# Mutations in a minibinder against RusA

The target was the Holliday junction resolvase RusA, a prophage-encoded endonuclease from Succinivibrio.

Target sequence: MKISFFVPGKPRGKGRPRFFKGHAVTDSKTREYEALVGERAQAAMNDLARCIGLKEADAIIDKPCDVYVVAFFAVPKSYSKVKRECALNQVLKPNKPDADNIAKIVLDGMNGIAFSDDAHVWRVVCEKRYSDTIEGVQVNVYWEEV

Starting binder: FSSFEEFLKIYKEYKKTGDTSYAYSFLSKFLGGNPSLRALDLHFDALGFTAEELGDKKKLREVKEMYEFFSRLL

Computed backbone of the complex, before any changes:
């Protein structure tokens, strides 16, 4: 079993929580990106439910699953021709956001949408890459029918 | 070159010559060492979604044809 979805736009990662009046606060760009992850995950789950003849509420993953993520970053315009070629040839990799923070925002955005509990995710693979064709985050989720 | 243009160039050379040796070497370099079907899926699914978003039916067809070819090498 597999779902697949793409989150367009500059990839973002989960930042350190900030506190305001005793409450944890996340910046608006992070909240918006996480919400976009959830929106694209919900669309993928709805397509799955339709394809397998289930109601949308019954398609949620409630068993062990794998999550695979690749974040595609545009090459900065300030890069020299040589540096741009190194980025596109996968010699240079994006430094920020940290790969674990990218995985975190993706998992948080899917929680309660693709899977009932992120405790079901037993393996996460996350890559960062430069591209001049793709800007966004690709997410694939795999699980067994058993 | 973009990742799409590199995949397409390798696929067109295969169609011309029938030689798969450059194709696996490219996948190994591009996907990192021991390329997997799941790693290939990530890249081709992203190419497919971006082609769909642009409404580029030719690119979407080429993405599907190339995926069929490259996935058989793994």
């Amino acid at each position: 079993m597999k779902i697949s979805f793409f989150v367009p736009g500059k990839p973002r990662g989960k930042g350190r929580p900030r506190f305001f009046k005793g409450h944890a606060v996340t910046d608006s760009k992070t909240r918006e990106y996480e919400a976009l992850v959830g929106e694209r995950a919900q669309a993928a789950m709805n397509d799955l439910a339709r394809c397998i003849g289930l109601k949308e509420a019954d398609a949620i993953i409630d068993k062990p699953c794998d999550v695979y993520v690749v974040a595609f970053f545009a090459v900065p315009k300030s890069y020299s021709k040589v540096k741009r070629e190194c980025a596109l040839n996968q010699v240079l990799k994006p430094n920020k956001p940290d790969a674990d923070n990218i995985a975190k925002i993706v998992l948080d955005g899917m929680n309660g949408i693709a899977f009932s509990d992120d405790a079901h995710v037993w393996r996460v693979v996350c890559e960062k890459r430069y591209s001049d064709t793709i800007e966004g985050v690709q997410v694939n989720v795999y699980w067994e029918e058993v | 070159f973009s990742s799409f243009e590199e995949f397409l160039k390798i696929y067109k050379e295969y169609k011309k010559t029938g030689d798969t040796s450059y194709a696996y070497s490219f996948l190994s370099k591009f996907l990192g060492g021991n390329p997997s079907l799941r790693a290939l899926d990530l890249h081709f699914d992203a190419l497919g979604f971006t082609a769909e978003e642009l409404g580029d039916k030719k690119k979407l067809r080429e993405v599907k044809e190339m995926y069929e070819f490259f996935s058989r090498l793994l």

Binding was never measured, and all structures and outcomes described here are computed predictions.

1. F4V/D41T/E53R gave a large predicted loss against the starting binder, which remained the template, meaning the best design so far. In the binder's third helix, Asp41 had formed a salt bridge with target Lys2 and a hydrogen bond with target Tyr142, while binder Phe4 and Glu53 only grazed the target. The mutant could not be placed reliably. Losing the carboxylate is the likeliest cause, although it was not tested alone.

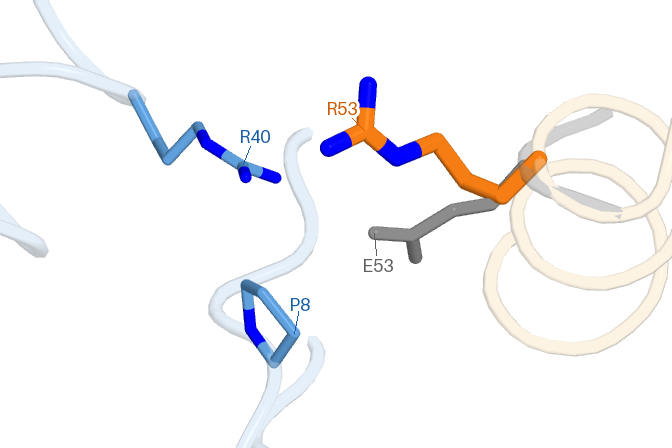
E53R overlaid on the template pose near target Pro8 and Arg40, with the old side chain gray, the new one orange and target residues blue. Throughout, dashed lines are the polar contacts of just the one model drawn; the discussion ignores those that don't recur across predictions.

2. L31I/D41A/H43Q also produced a large predicted loss. Binder His43, in helix 3, had rested against target Phe72 and Arg129 and hydrogen-bonded to the latter, which binder Leu31 merely brushed. No dependable binding mode emerged. Alanine cannot replace the charge of Asp41, and glutamine lacks histidine's flat ring, so either could have mattered.

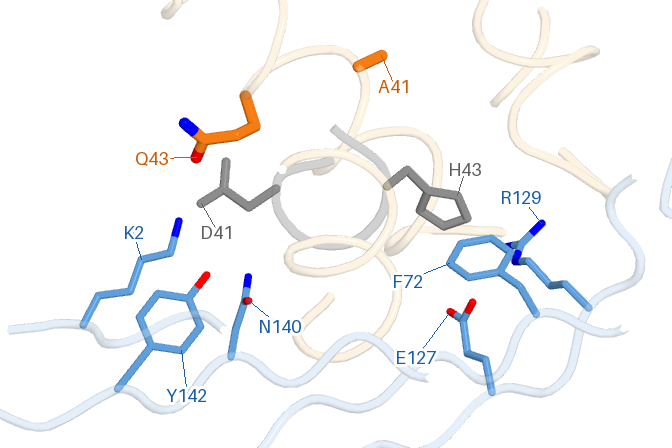
H43Q and D41A overlaid on the template pose, with target Lys2, Phe72, Arg129 and Tyr142.

3. F4Y/R38P/F49R led to a predicted loss. Binder Phe49, in helix 3, had covered target Ser4, Phe5, Phe6 and Gln138. Arginine kept only the Phe6 packing and hydrogen-bonded to the Ser4 backbone, probably a poor trade for an aromatic face. Earlier in that helix, Pro38 still lay against target Tyr68 and Tyr142, but gave up arginine's salt bridge to Asp66 and hydrogen bond to Tyr68. Binder Tyr4 made no lasting contact.

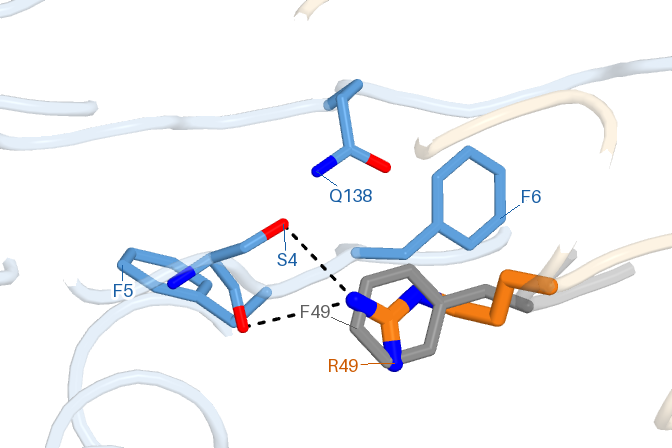
F49R beside target Ser4, Phe5, Phe6 and Gln138.

4. F1M/S3M/F49Y brought a predicted gain and became the template. Binder Tyr49 preserved phenylalanine's packing and added a hydrogen bond to the backbone of target Ser4. In binder helix 1, Met3 reached target Phe72, whereas serine had only skimmed the target loop around Asp132. Met1 stayed peripheral. The new hydrophobic contact and the hydrogen bond may both have helped.

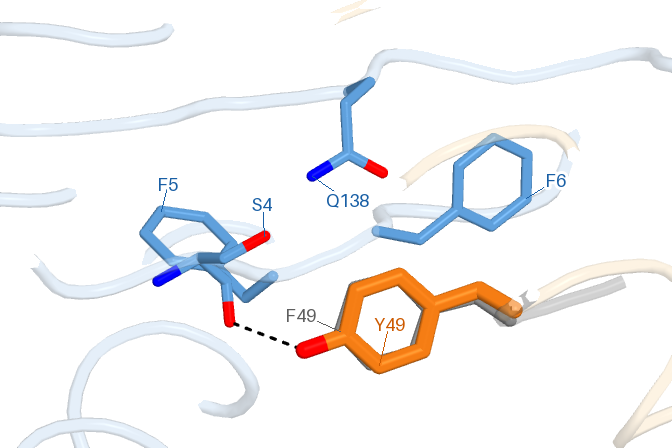
F49Y with target Ser4, Phe5, Phe6 and Gln138.

5. With R38L/Y49V/T50V came a large predicted loss, and the binder's position became uncertain. Leucine could not keep the salt bridge to target Asp66, and Val49 was presumably too small to span the surface under tyrosine. Binder Thr50 had sat against target Phe6 and Ile134, and valine, with much the same shape, was the mildest of these changes.

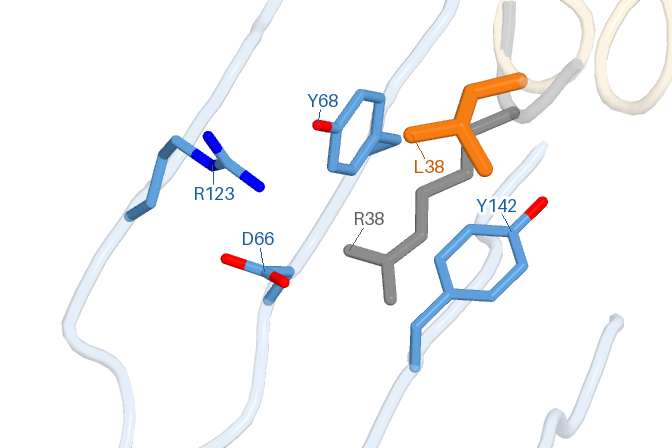
R38L near target Asp66, Tyr68, Arg123 and Tyr142.

6. F30Q/R38F/L42R/Y49K resulted in a large predicted loss, with no trustworthy pose. Binder Leu42 had occupied the middle of the site, against target strand residues Tyr68, Val69, Val70, Gln138 and Asn140. A long, charged arginine probably fitted badly there. The binder also lost Arg38, the Tyr49 ring, and the helix 2 ring of Phe30, which had leaned on target Gln90 and Arg129.

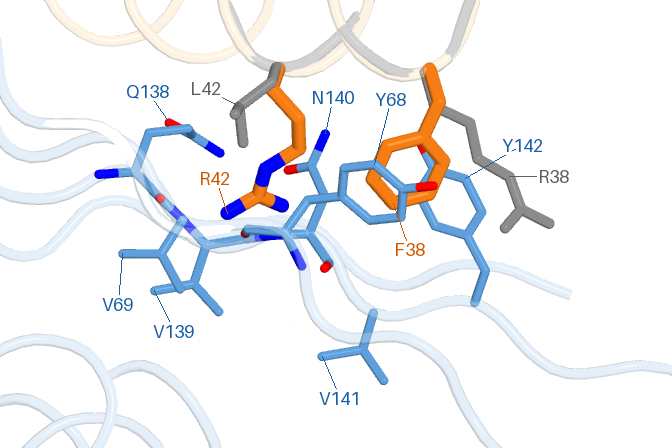
R38F and L42R superimposed on the template pose, with target Tyr68, Val69, Asn140 and Tyr142.

7. S2A/F30H showed a large predicted loss. Binder residue 2 touched target Asp132 and Thr133 only lightly, before and after. Binder His30 retained the backbone hydrogen bond with target Arg129 but lost phenylalanine's packing against Gln90 and Arg129. This suggests that a smaller, more polar ring was an inadequate substitute.

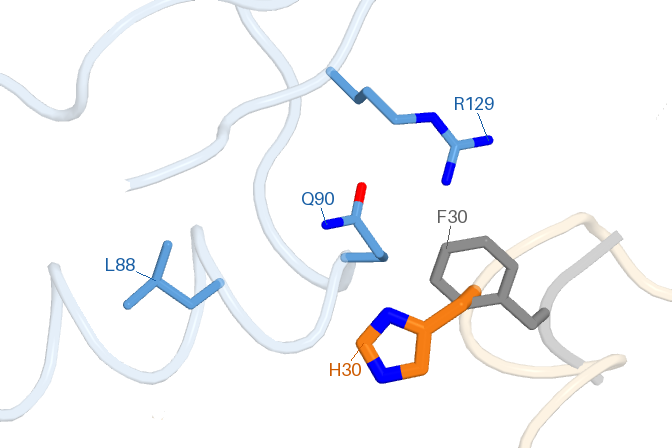
F30H beside target Leu88, Gln90 and Arg129.

8. For F30Y/L42I/L47M, the predicted loss was again large. Binder Tyr30 kept the backbone hydrogen bond and the contact with target Gln90, though it no longer packed against Arg129. Ile42 met the same target residues as leucine, and residue 47 still just brushed target Ile134. Such small contact changes do not explain the size of the loss.

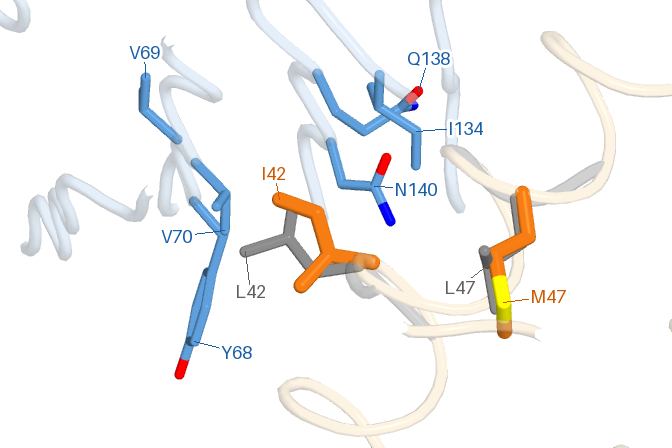
L42I and L47M with target Tyr68, Val70, Ile134 and Gln138.

9. E6Q/T50Q yielded a predicted gain and was carried forward as the template. In binder helix 1, Glu6 had hardly reached target Asn89, whereas Gln6 hydrogen-bonded to the backbone of target Leu88. Binder Gln50 left target Phe6, kept Ile134, and settled against Thr133, bonding to its backbone. Glutamine's amide can both donate and accept hydrogen bonds, which plausibly suited these target loops; either mutation could account for the gain.

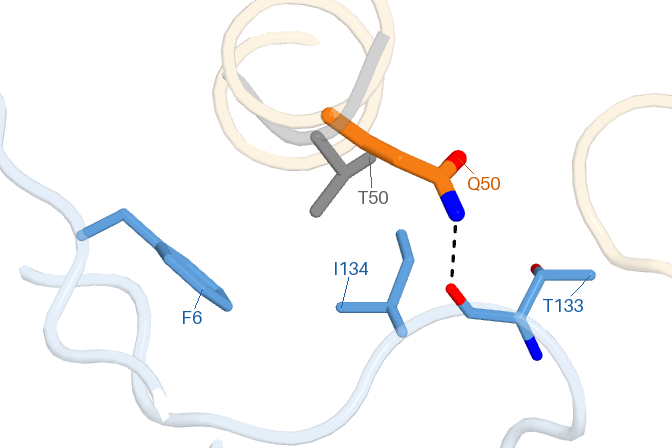
T50Q near target Phe6, Thr133 and Ile134.

10. R38E/H43Y/A46L/Q50M suffered a large predicted loss and had no well-defined complex. In the template pose, binder Glu38 would face target Asp66, turning an attraction into a repulsion. Tyr43 and Leu46 would add bulk near target Phe72, and methionine lacks the polar amide of Gln50. Any of these could have contributed.

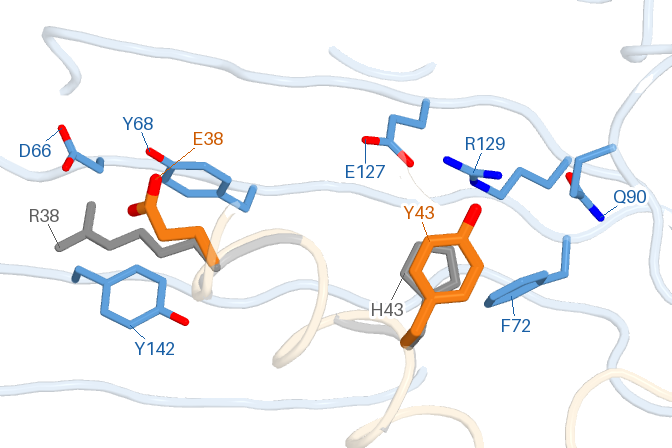
R38E and H43Y overlaid on the template pose, with target Asp66, Tyr68, Phe72 and Arg129.

11. R38A/D45I/L47S/Q50M likewise gave a large predicted loss. Binder Asp45, in helix 3, had paired with target Lys2 and hydrogen-bonded to target Ser4 and Asn140, none of which an isoleucine side chain can do. Polar groups also disappeared from binder positions 38 and 50, which may be part of why the design could not be positioned reliably.

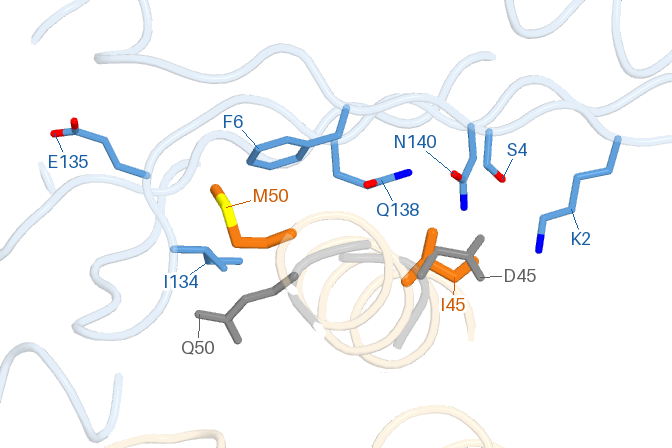
D45I and Q50M with target Lys2, Ser4, Ile134 and Asn140.

12. F30M/D41E/L42E/D45E came out as a large predicted loss. Binder Glu41 and Glu45 both maintained salt bridges to target Lys2. Glu42, however, retained only target Val70 from leucine's broad footprint and brought its charge close to target Glu127. Met30 lost the backbone hydrogen bond with target Arg129 and scarcely met Gln90. The contacts point to positions 42 and 30, without clearing the longer acids.

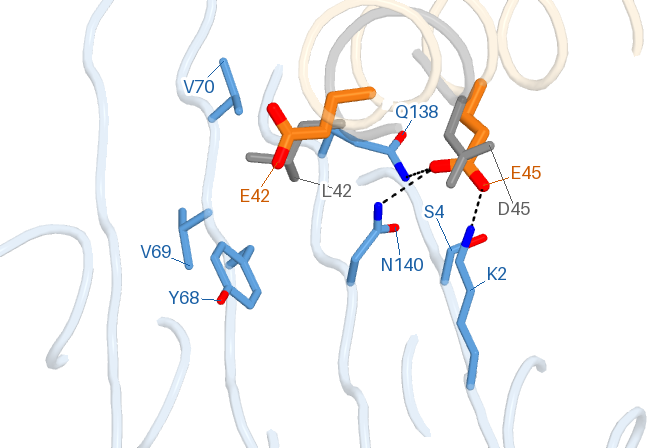
L42E and D45E among target Lys2, Tyr68, Val70 and Asn140.

13. P35N/R38P/A46N/E52K delivered a predicted gain and became the template. Binder Asn46 kept alanine's packing against target Phe72 and Gln138, and its hydrogen bond to Gln138 replaced a backbone-mediated one. Pro38 stayed against target Tyr68 and Tyr142, shedding the Asp66 salt bridge but also a likely repulsion from target Arg123. Asn35 and Lys52 made no persistent contact. Binder His43 exchanged target Phe72 for Val70 and gained a hydrogen bond to Glu127. Since R38P also appeared in the loss of design 3, proline cannot be credited on its own.

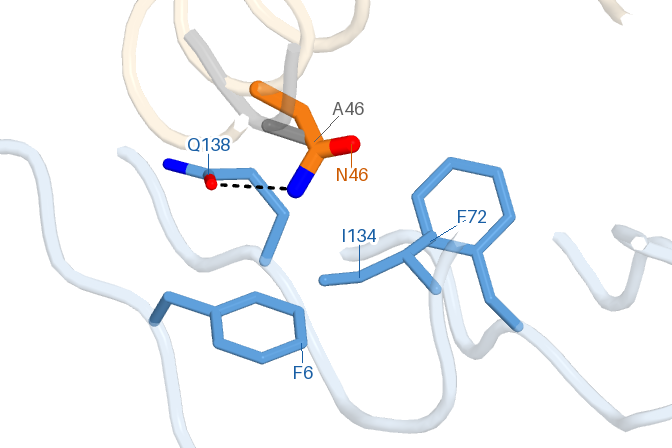
A46N beside target Phe6, Phe72, Ile134 and Gln138.

14. M3S/D45S/Q50P caused a large predicted loss. Binder Ser45 still hydrogen-bonded to target Asn140 but had no charge to offer Lys2. Ser3 no longer reached target Phe72, and Pro50 lost hold of target Thr133 and Ile134. Proline this far into helix 3 may also have distorted it, a smaller risk at position 38 near its start.

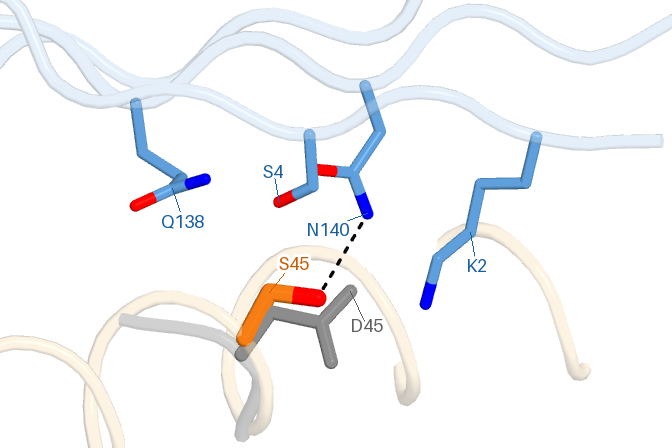
D45S with target Lys2, Ser4, Gln138 and Asn140.

15. P38E/Q50I ended in a large predicted loss, leaving the pose unresolved. As in design 10, glutamate at binder position 38 would lie near target Asp66, probably unfavorably. Isoleucine might still have packed against target Ile134, but its side chain could not reproduce the hydrogen bond from binder Gln50 to target Thr133.

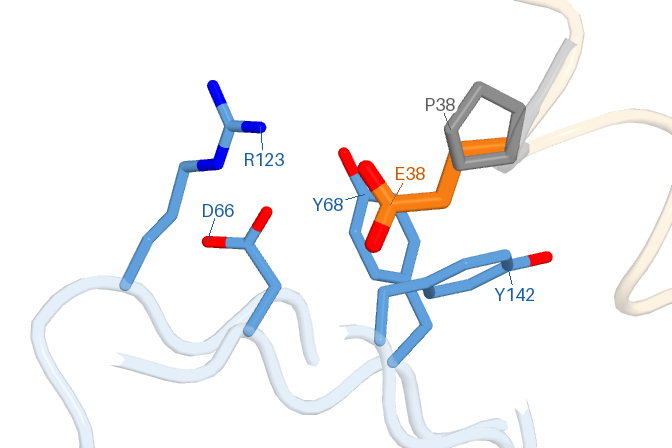
P38E superimposed on the template pose near target Asp66, Tyr68, Arg123 and Tyr142.

16. M1L/L31P/L42W/N46T registered a large predicted loss, with no convincing placement on the target. Tryptophan was probably too bulky for the seat of binder Leu42, and Pro31 could have disrupted helix 2 right beside Phe30. Thr46 also removed the amide next to target Gln138, while binder residue 1 had been only marginally involved.

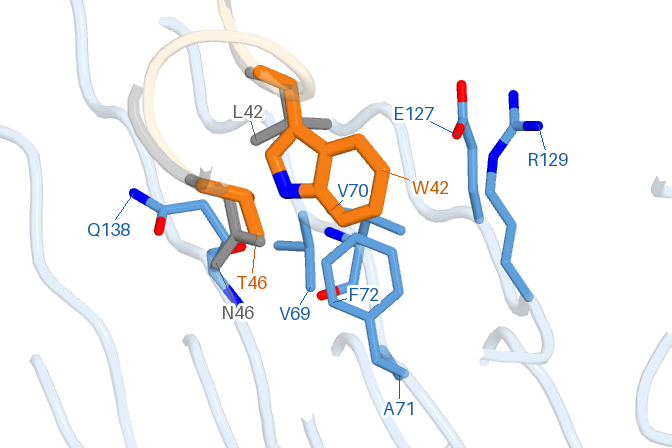
L42W and N46T overlaid on the template pose, with target Val69, Val70, Phe72 and Gln138.

17. From Q6R/F30K/D45E came another large predicted loss and an uncertain pose. Binder Gln6 had hydrogen-bonded to target Asn89 and the Leu88 backbone, a fit that the longer arginine might not match. Lys30 would put a positive charge where a ring had rested on target Arg129. Glu45 had reached target Lys2 in design 12, making it a less obvious culprit.

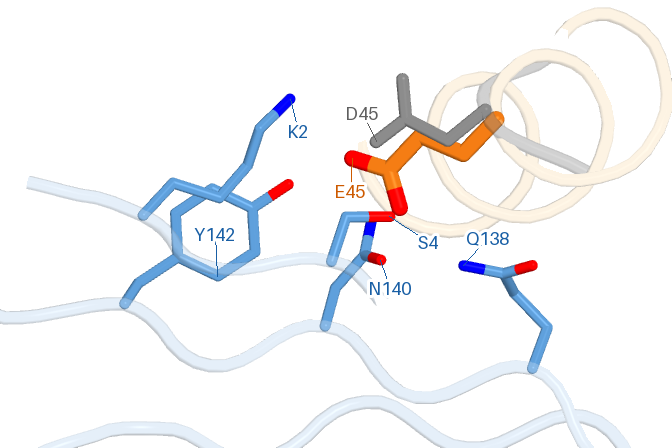
D45E superimposed on the template pose, with target Lys2, Ser4, Gln138 and Asn140.

18. F30L/N46Q incurred a large predicted loss. Like histidine before it, binder Leu30 held the backbone hydrogen bond with target Arg129 but lost the ring's packing. Gln46 spread onto target Phe6 and Ile134 yet dropped the hydrogen bond to Gln138. Binder Met3, Leu42 and His43 also lost packing, suggesting that the fit had shifted across the interface.

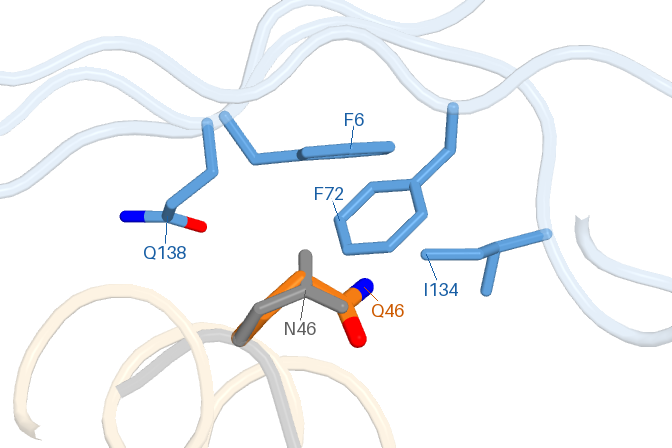
N46Q among target Phe6, Phe72, Ile134 and Gln138.

19. F30L/A39L/L42A/D45W produced a large predicted loss, and no reliable complex was modelled. Binder Ala42 would leave a gap over target Val69 and Val70, and Trp45 would put a bulky, uncharged ring beside target Lys2. The binder also lacked Phe30 and was enlarged at position 39, where alanine had just touched target Tyr68. These effects could not be separated.

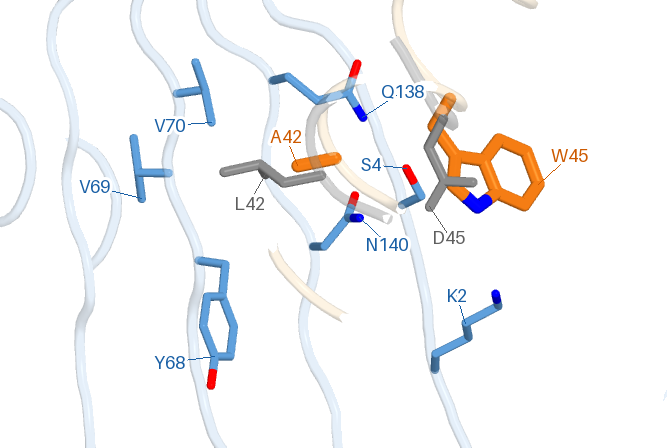
L42A and D45W with target Lys2, Tyr68, Val70 and Asn140.

Design 13 was the best overall, with a confidently modelled interface and a large predicted gain over the start. It carried F1M/S3M/E6Q/P35N/R38P/A46N/F49Y/T50Q/E52K.

Final binder: MSMFEQFLKIYKEYKKTGDTSYAYSFLSKFLGGNNSLPALDLHFDNLGYQAKELGDKKKLREVKEMYEFFSRLL

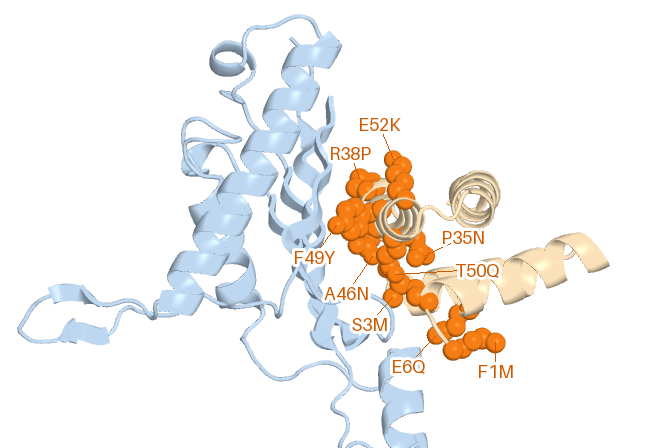
The final complex, with the target pale blue, the binder pale orange and side chains that differ from the start as orange spheres.

The predictions favor a binder helix laid across the target's strands, with Leu42 on the Tyr68 to Val70 patch and His43 bonding to target Glu127 and Arg129. They favor aspartates at binder positions 41 and 45, facing target Tyr142, Lys2 and Asn140, an aromatic ring at 49 over target Phe6, and phenylalanine at 30 against target Gln90 and Arg129. Every design that replaced binder residue 30, 41, 42, 43 or 45 showed a predicted loss, although always alongside other mutations.

Around that core, predicted gains accompanied Met3 on target Phe72, glutamines at 6 and 50 bonding to target loops, a compact Asn46 beside target Gln138, and Pro38 against the target tyrosines. The predictions argue against charge or a very different size at binder position 42, an acid at 38, long side chains at 46, and removal of the rings at 30 and 49 or the carboxylates at 41 and 45.